Scientist: The target is a dynein light chain from an unclassified Amoebophrya: MASKALPANIKKAMQKALVKTTDMSPEQEQEVVDCIVGVIDKQTGPEGLNIEPAAKAIKDALDKSYGAQWHCIMGKGFSYDVTAQTGSLMFVFYQGEIAVLVFKC

The starting binder is a nanobody of 113 residues: QVQLVESGGGLVQPGRSLRLSCAASGYLFNFIYLAWYRQAPGKQRELVASIIGEGRLHYADSVKGRFTISRDNGKNTVYLQMNSLKPEDTAVYYCNVSANFYWGQGTQVTVSS

Here is the predicted structure of the unmutated complex.
Amino acid sequence: MASKALPANIKKAMQKALVKTTDMSPEQEQEVVDCIVGVIDKQTGPEGLNIEPAAKAIKDALDKSYGAQWHCIMGKGFSYDVTAQTGSLMFVFYQGEIAVLVFKC
Amino acid sequence: QVQLVESGGGLVQPGRSLRLSCAASGYLFNFIYLAWYRQAPGKQRELVASIIGEGRLHYADSVKGRFTISRDNGKNTVYLQMNSLKPEDTAVYYCNVSANFYWGQGTQVTVSS
């Protein structure tokens, strides 16, 4: 849904991620992608990315921004079947390598 | 399905140079982490150099100023240029990509008189 009005940080974050599935509004989608990308960028260090702390950091950021009861699953690739609060689910690939599923329930 | 192939190792004299290559194949879209590690006999594997995220570089103190990590746009290849080699650099060198998900088989570097 992007137009020339996107903030620069969100535009950069959307370039690093491929949203595969979401039922979020366009505005929330952009904000959540920015959050996920920002957390992964900060969590990646000289010895790589530790997936477990990254998933916790994403969950904690979403809980703070959008209310409690978020869940975050990360890995190289996986299938899922979850029941989520309407409008809260996103399945996204960060730079084509890391699958991230977030949702509220 | 990602395969990593290291090459460029060998036996060299102290003070000489080697360039290691790690070619990636398979279903690779992007890399968020590219690194070289090494493991000497009887020692734990250690980080040598990494490219992190959008191009932040990190080097182990023992190789700073002598080794350079780089990548080639479009070839899906990461390099380690190793100058001024010392006997202490003798090890099997491994490349690692994708948040530590993928490792190569390693290439032997021996620095000896």
């Amino acid at each position: 849904m992007a137009s020339k009005a996107l903030p620069a940080n969100i535009k950069k974050a959307m370039q690093k991620a491929l949203v595969k599935t979401t039922d979020m509004s366009p505005e929330q989608e952009q904000e959540v992608v920015d959050c996920i990308v920002g957390v992964i960028d900060k969590q990646t260090g000289p010895e790589g990315l530790n997936i477990e702390p990254a998933a916790k950091a994403i969950k904690d950021a979403l809980d703070k921004s959008y209310g409690a009861q978020w869940h975050c699953i990360m890995g190289k690739g996986f299938s899922y079947d979850v029941t989520a609060q309407t409008g809260s689910l996103m399945f996204v690939f960060y730079q084509g390598e890391i699958a991230v599923l977030v949702f509220k329930c | 399905q990602v395969q990593l192939v290291e090459s460029g190792g060998g036996l060299v004299q102290p003070g000489r140079s080697l360039r290691l290559s790690c070619a990636a194949s398979g279903y690779l879209f992007n890399f968020i982490y590219l690194a070289w590690y090494r493991q000497a006999p009887g020692k734990q594997r250690e980080l040598v150099a990494s490219i992190i995220g959008e191009g932040r570089l990190h080097y182990a103190d023992s190789v700073k100023g002598r080794f350079t990590i780089s990548r080639d746009n479009g070839k899906n290849t990461v390099y380690l240029q190793m100058n001024s080699l010392k006997p202490e650099d003798t090890a099997v060198y491994y490349c690692n990509v994708s948040a530590n998900f993928y490792w190569g088989q390693g290439t032997q570097v021996t620095v000896s008189s």

How does it sit on the target?

Colleague: All structures and binding effects here are computed predictions, not experimental measurements. Residues are numbered sequentially along each chain, without an antibody numbering scheme.

The binder's Y33, L47, S50, I52, R56 and H58 gather around the target loop from T44 to G48. In CDR1, I32 rests against target Y94 and Q95, and in CDR2, E54 forms salt bridges with target K12 and K16. In CDR3, S98 hydrogen-bonds to target E97, while F101 lies against target I51, G75, K76 and I98.

Scientist: What does the first substitution, F29E in CDR1, do?

Colleague: Predicted binding is essentially unchanged, so the starting design stays. The phenylalanine only grazes target Q95, and glutamate finds no lasting partner, which suggests little is at stake. Nearby, binder F31 gains contact with target Q95, and binder I32 with target K16 and I40.

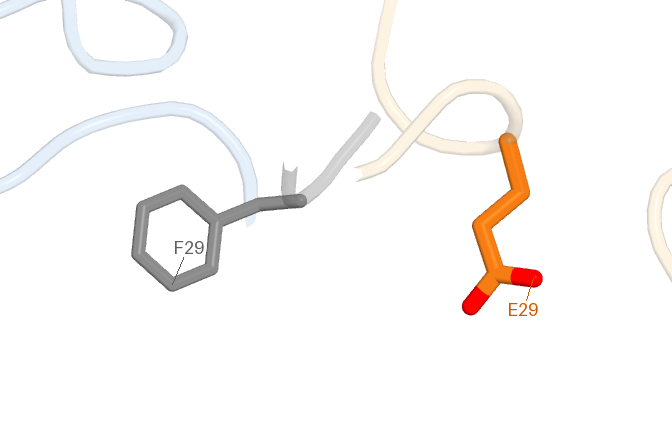
F29E is shown with the old binder laid onto the new pose, the old side chain gray and the new orange, with no target residue (blue in other close-ups) near enough to draw. Dashes in these pictures mark polar contacts in a single prediction; the text goes by what most predictions agree on, which may be fewer bonds.

Scientist: And I52V/R56N in CDR2?

Colleague: The pair is predicted to impair binding. I52 lies along target T44, G45 and P46, and R56 hydrogen-bonds to the backbone of T44. The shorter replacements may not reach that loop, but the variant has no reliable modelled pose, and their effects cannot be separated.

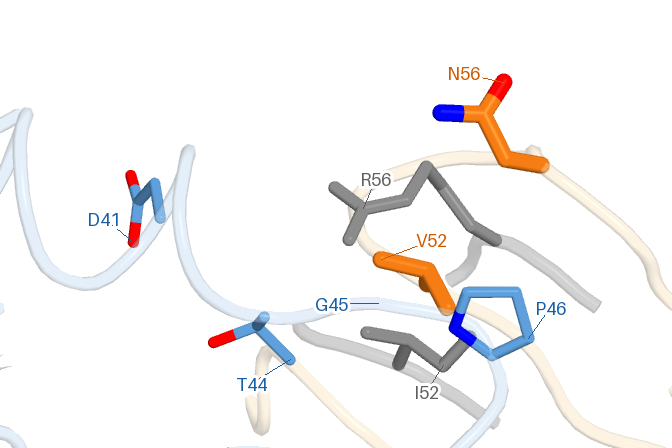
I52V/R56N is shown with target D41, T44, G45 and P46.

Scientist: How does F29L/S50P fare?

Colleague: It ranks far lower than the starting design. F29 has little contact to lose, whereas S50 in CDR2 hydrogen-bonds to the backbone of target P46. Proline has no hydrogen-bond donor and can distort a strand, making it the likelier cause. That remains an inference, since both changed together and the variant cannot be placed with confidence.

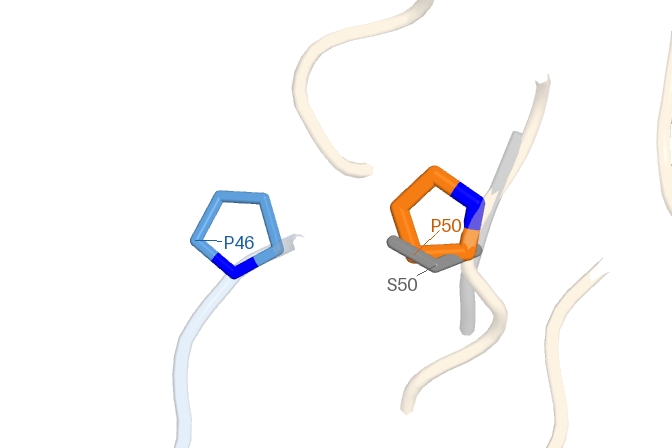
S50P is shown beside target P46, with the variant laid onto the earlier pose.

Scientist: What about F101H in CDR3?

Colleague: Predicted binding is reduced. Phenylalanine covers the patch formed by target I51, G75, K76 and I98. Histidine is smaller and more polar, so it probably suits those isoleucines less well, although its own placement is uncertain.

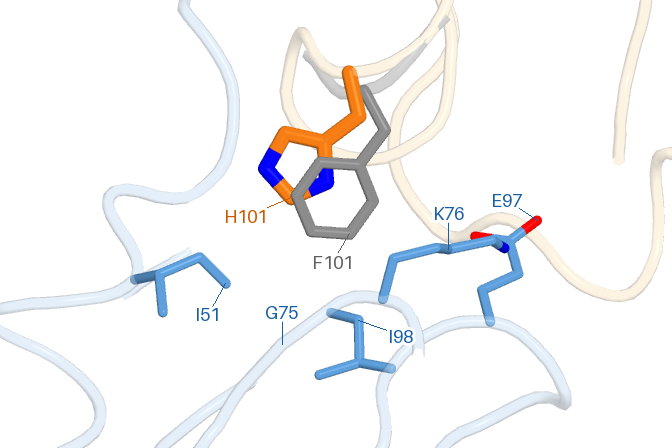
F101H is laid onto the earlier pose, among target I51, G75, K76, E97 and I98.

Scientist: What happens with Y33R in CDR1?

Colleague: Predicted binding is greatly improved, and this becomes the best design so far. Tyrosine lies against the target loop and hydrogen-bonds to the backbone of P46. Arginine keeps contact with target T44, E47 and G48 and bonds to the backbones of both G45 and P46. Its long, donor-rich side chain plausibly suits those carbonyls, and its charge may complement E47.

Elsewhere, binder F31, S50 and V97 gain packing, while I52 and A99 lose some and the salt bridge to target K12 disappears.

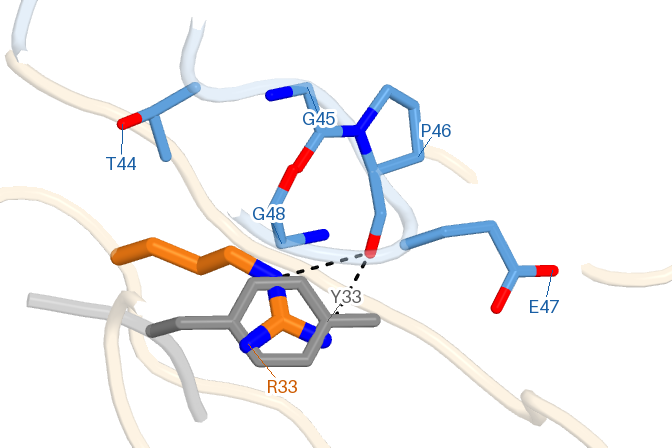
Y33R is shown with target T44, G45, P46, E47 and G48.

Scientist: With R33 carried forward, what does F101Y do?

Colleague: It ranks about level, so F101 stays. Tyrosine touches the same target residues, I51, G75, K76, E97 and I98, and its backbone keeps the hydrogen bond to E97. The shared ring seems to do the work, with the hydroxyl merely tolerated.

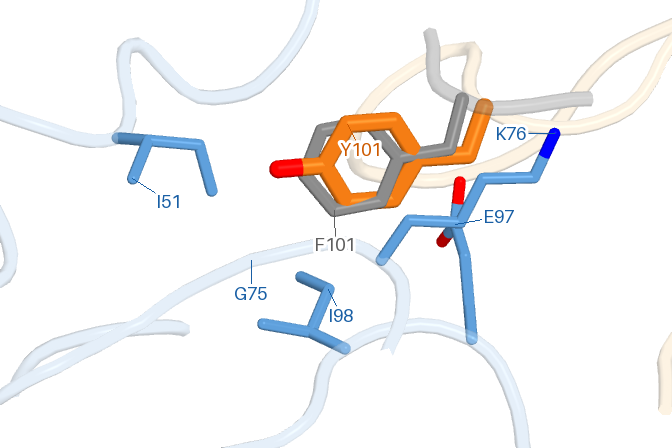
F101Y is shown with target I51, G75, K76, E97 and I98.

Scientist: And the round with R33Y/S98G?

Colleague: Predicted binding is sharply reduced. Restoring tyrosine gives up the bond to the backbone of target G45. In CDR3, S98 hydrogen-bonds to target E97 and pairs backbone to backbone with target L49, whereas glycine only brushes E97. Undoing Y33R probably explains some of the drop, and glycine's share is unknown.

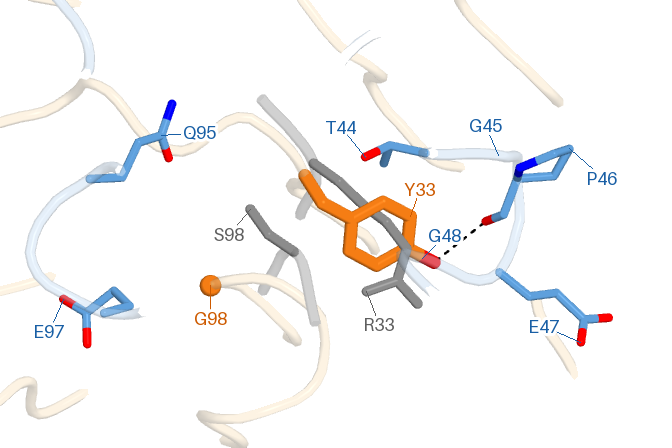
R33Y/S98G is shown with target T44 through G48, Q95 and E97.

Scientist: How about F29Y/S98T?

Colleague: This pair is predicted to improve binding, and both substitutions join R33 in the best design so far. Threonine keeps the backbone-mediated bonds to target L49 and E97. It loses serine's side-chain bond to E97 but nestles against target T44 and I98. Meanwhile F29, which in the Y33R design touches target Q15, K16 and Q95, becomes a tyrosine touching only Q15. Threonine's extra methyl group may fill a small space, but neither substitution can be credited alone.

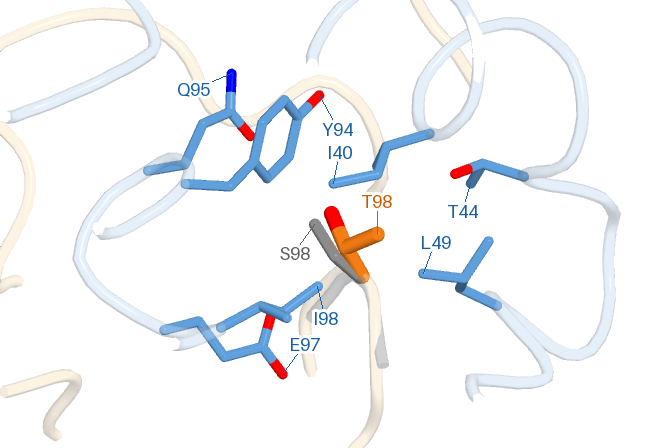
S98T is shown with target residues including T44, L49, E97 and I98.

Scientist: From there, what does Y29S/T98G give?

Colleague: It ranks far lower. Serine loses the tyrosine's contact with target Q15. Glycine loses threonine's packing and backbone bonds, just skimming target T44, G48 and E97. Binder A99 takes over the bond to target L49, but binder S50 loses its bond to target P46. Lost bulk and a more flexible CDR3 could both contribute.

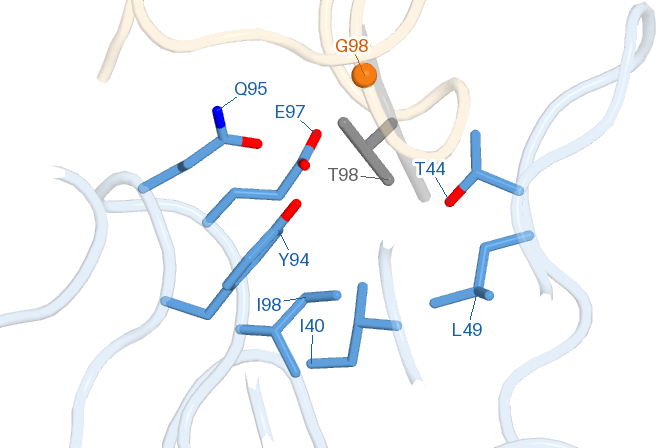
T98G is shown with target residues including T44, L49, E97 and I98.

Scientist: What is the effect of R33L?

Colleague: It is predicted to impair binding severely. No trustworthy pose emerges, but leucine's side chain cannot donate the hydrogen bonds that arginine makes to the backbone of target G45 and P46. Hydrophobic bulk appears to be a poor substitute on this loop.

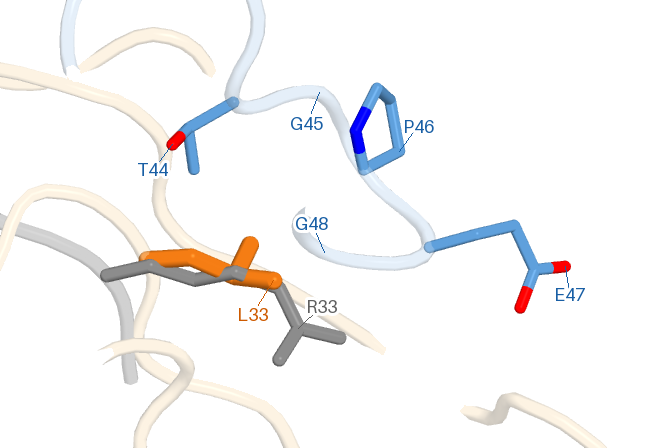
R33L is laid onto the earlier pose, beside target T44 through G48.

Scientist: And F101I?

Colleague: Predicted binding is reduced. Isoleucine still meets target I51, K76, E97 and I98, but the contact with G75 and the backbone-mediated bond to E97 are gone. Binder T98 gains a bond to target E97 without making up the difference. A branched chain probably covers this patch less well than a flat ring.

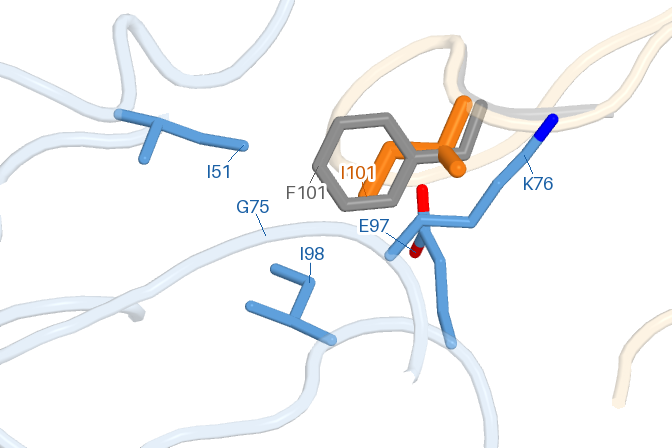
F101I is shown with target I51, G75, K76, E97 and I98.

Scientist: Where does F31M/N100D land?

Colleague: It ranks lower than the best design so far. In CDR1, F31 rests on target Q95, which methionine hardly reaches. In CDR3, N100 hydrogen-bonds to the backbone of target E47 and, through its own backbone, to target E97, while aspartate holds no stable contact. Repulsion from those glutamates is plausible, though this round does not separate the substitutions.

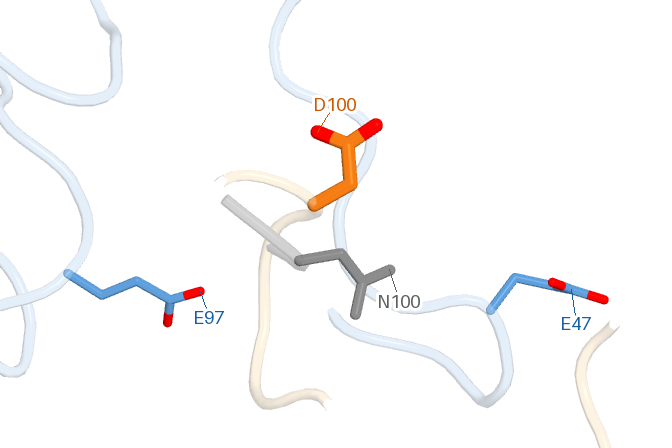
N100D is shown with target E47 and E97.

Scientist: What about T98R?

Colleague: Predicted binding is greatly reduced. Threonine fits against target T44 and I98 while its backbone bonds to target L49 and E97. Arginine may be too large for that space, despite the nearby negative charge, but there is no dependable pose to confirm it.

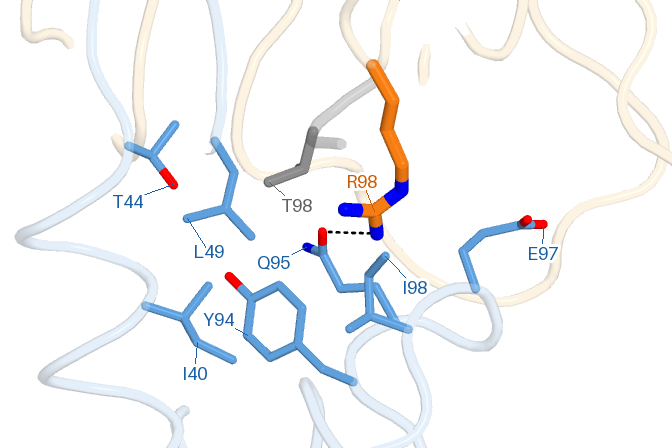
T98R is shown with target residues including T44, L49, E97 and I98.

Scientist: How does F31Y/F101W compare?

Colleague: It ranks far lower. Y31 still lies against target Q95, and W101 still covers target I51, G75, K76 and I98, though it loses the contact and bond with E97. Elsewhere, binder Y27, Y29 and S50 lose interactions while R33, Y37 and A99 gain some. The larger ring may shift the binder, but the contacts do not clearly explain so large a drop or assign it to either substitution.

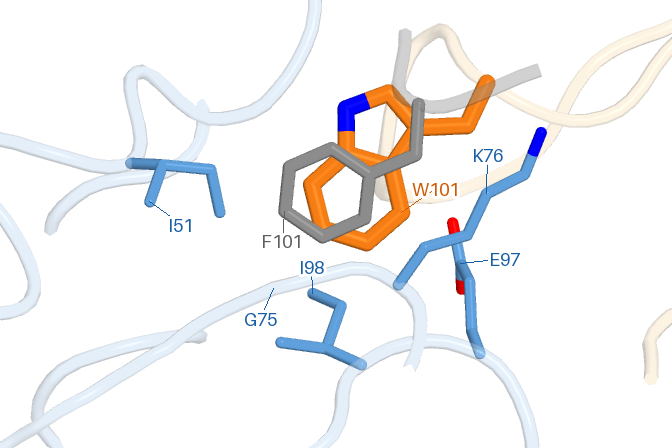
F101W is shown with target I51, G75, K76, E97 and I98.

Scientist: What does R33N do?

Colleague: It is predicted to impair binding strongly, and its pose is unresolved. Asparagine can donate hydrogen bonds, but it is short and neutral. Arginine's hold on target G45 and P46, next to E47, probably depends on reach or charge as well as polarity.

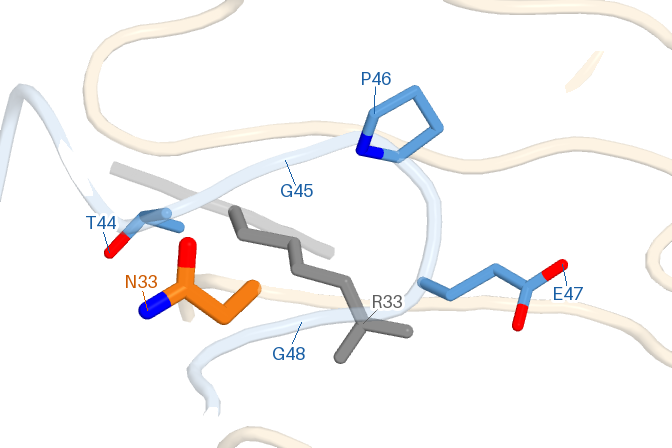
R33N is laid onto the earlier pose, beside target T44 through G48.

Scientist: And F101S?

Colleague: Predicted binding is much reduced. Serine makes hydrogen bonds with target K76 and E97 but gives up the ring's packing against I51, G75, K76 and I98. Binder V2, Y27 and Y29 also lose contacts. Polar bonds apparently cannot replace coverage of this patch.

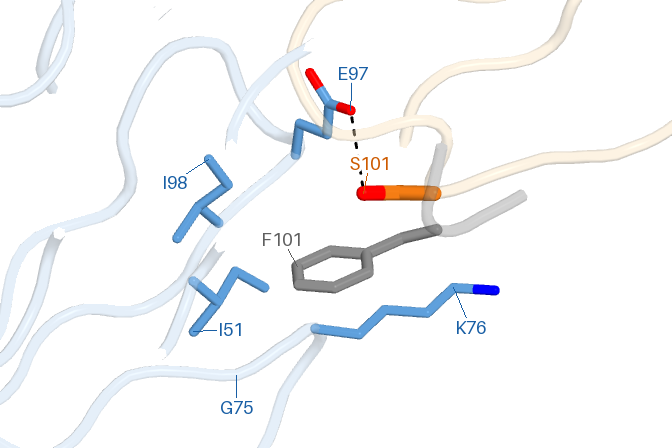
F101S is shown with target I51, G75, K76, E97 and I98.

Scientist: Which design is best overall?

Colleague: The one carrying F29Y/Y33R/S98T. It ranks far higher than the start, and its interface is predicted with confidence.

Its sequence is: QVQLVESGGGLVQPGRSLRLSCAASGYLYNFIRLAWYRQAPGKQRELVASIIGEGRLHYADSVKGRFTISRDNGKNTVYLQMNSLKPEDTAVYYCNVTANFYWGQGTQVTVSS

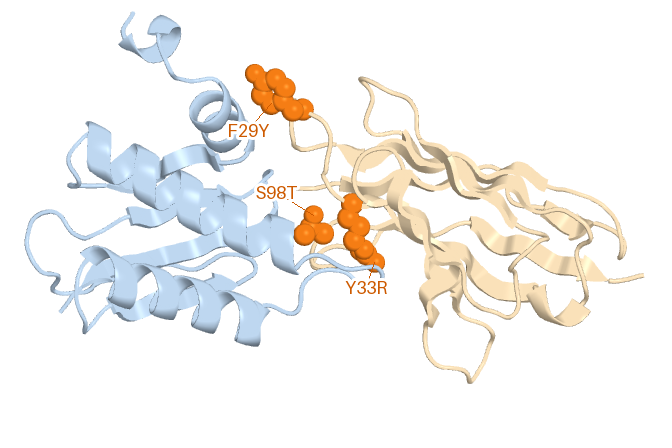
The whole final complex is shown with the target pale blue, the binder pale orange and the F29Y/Y33R/S98T side chains as orange spheres.

Scientist: So what does this target want from a binder?

Colleague: The predictions favor an interface built on binder positions 33, 98 and 101. At 33 they favor arginine, long and positive, bonding to the backbone of target G45 and P46. Tyrosine, leucine and asparagine all rank far lower. At 98 they favor a small residue that keeps backbone bonds to target L49 and E97, with threonine ranking highest in company with Y29. At 101 they favor a phenylalanine or tyrosine ring over target I51, G75, K76 and I98, ahead of histidine, isoleucine and especially serine.

They argue against arginine at 98. Less certainly, because these come only in pairs, they also disfavor glycine at 98, aspartate at 100, tryptophan at 101, proline at 50 and shorter side chains at 52 and 56.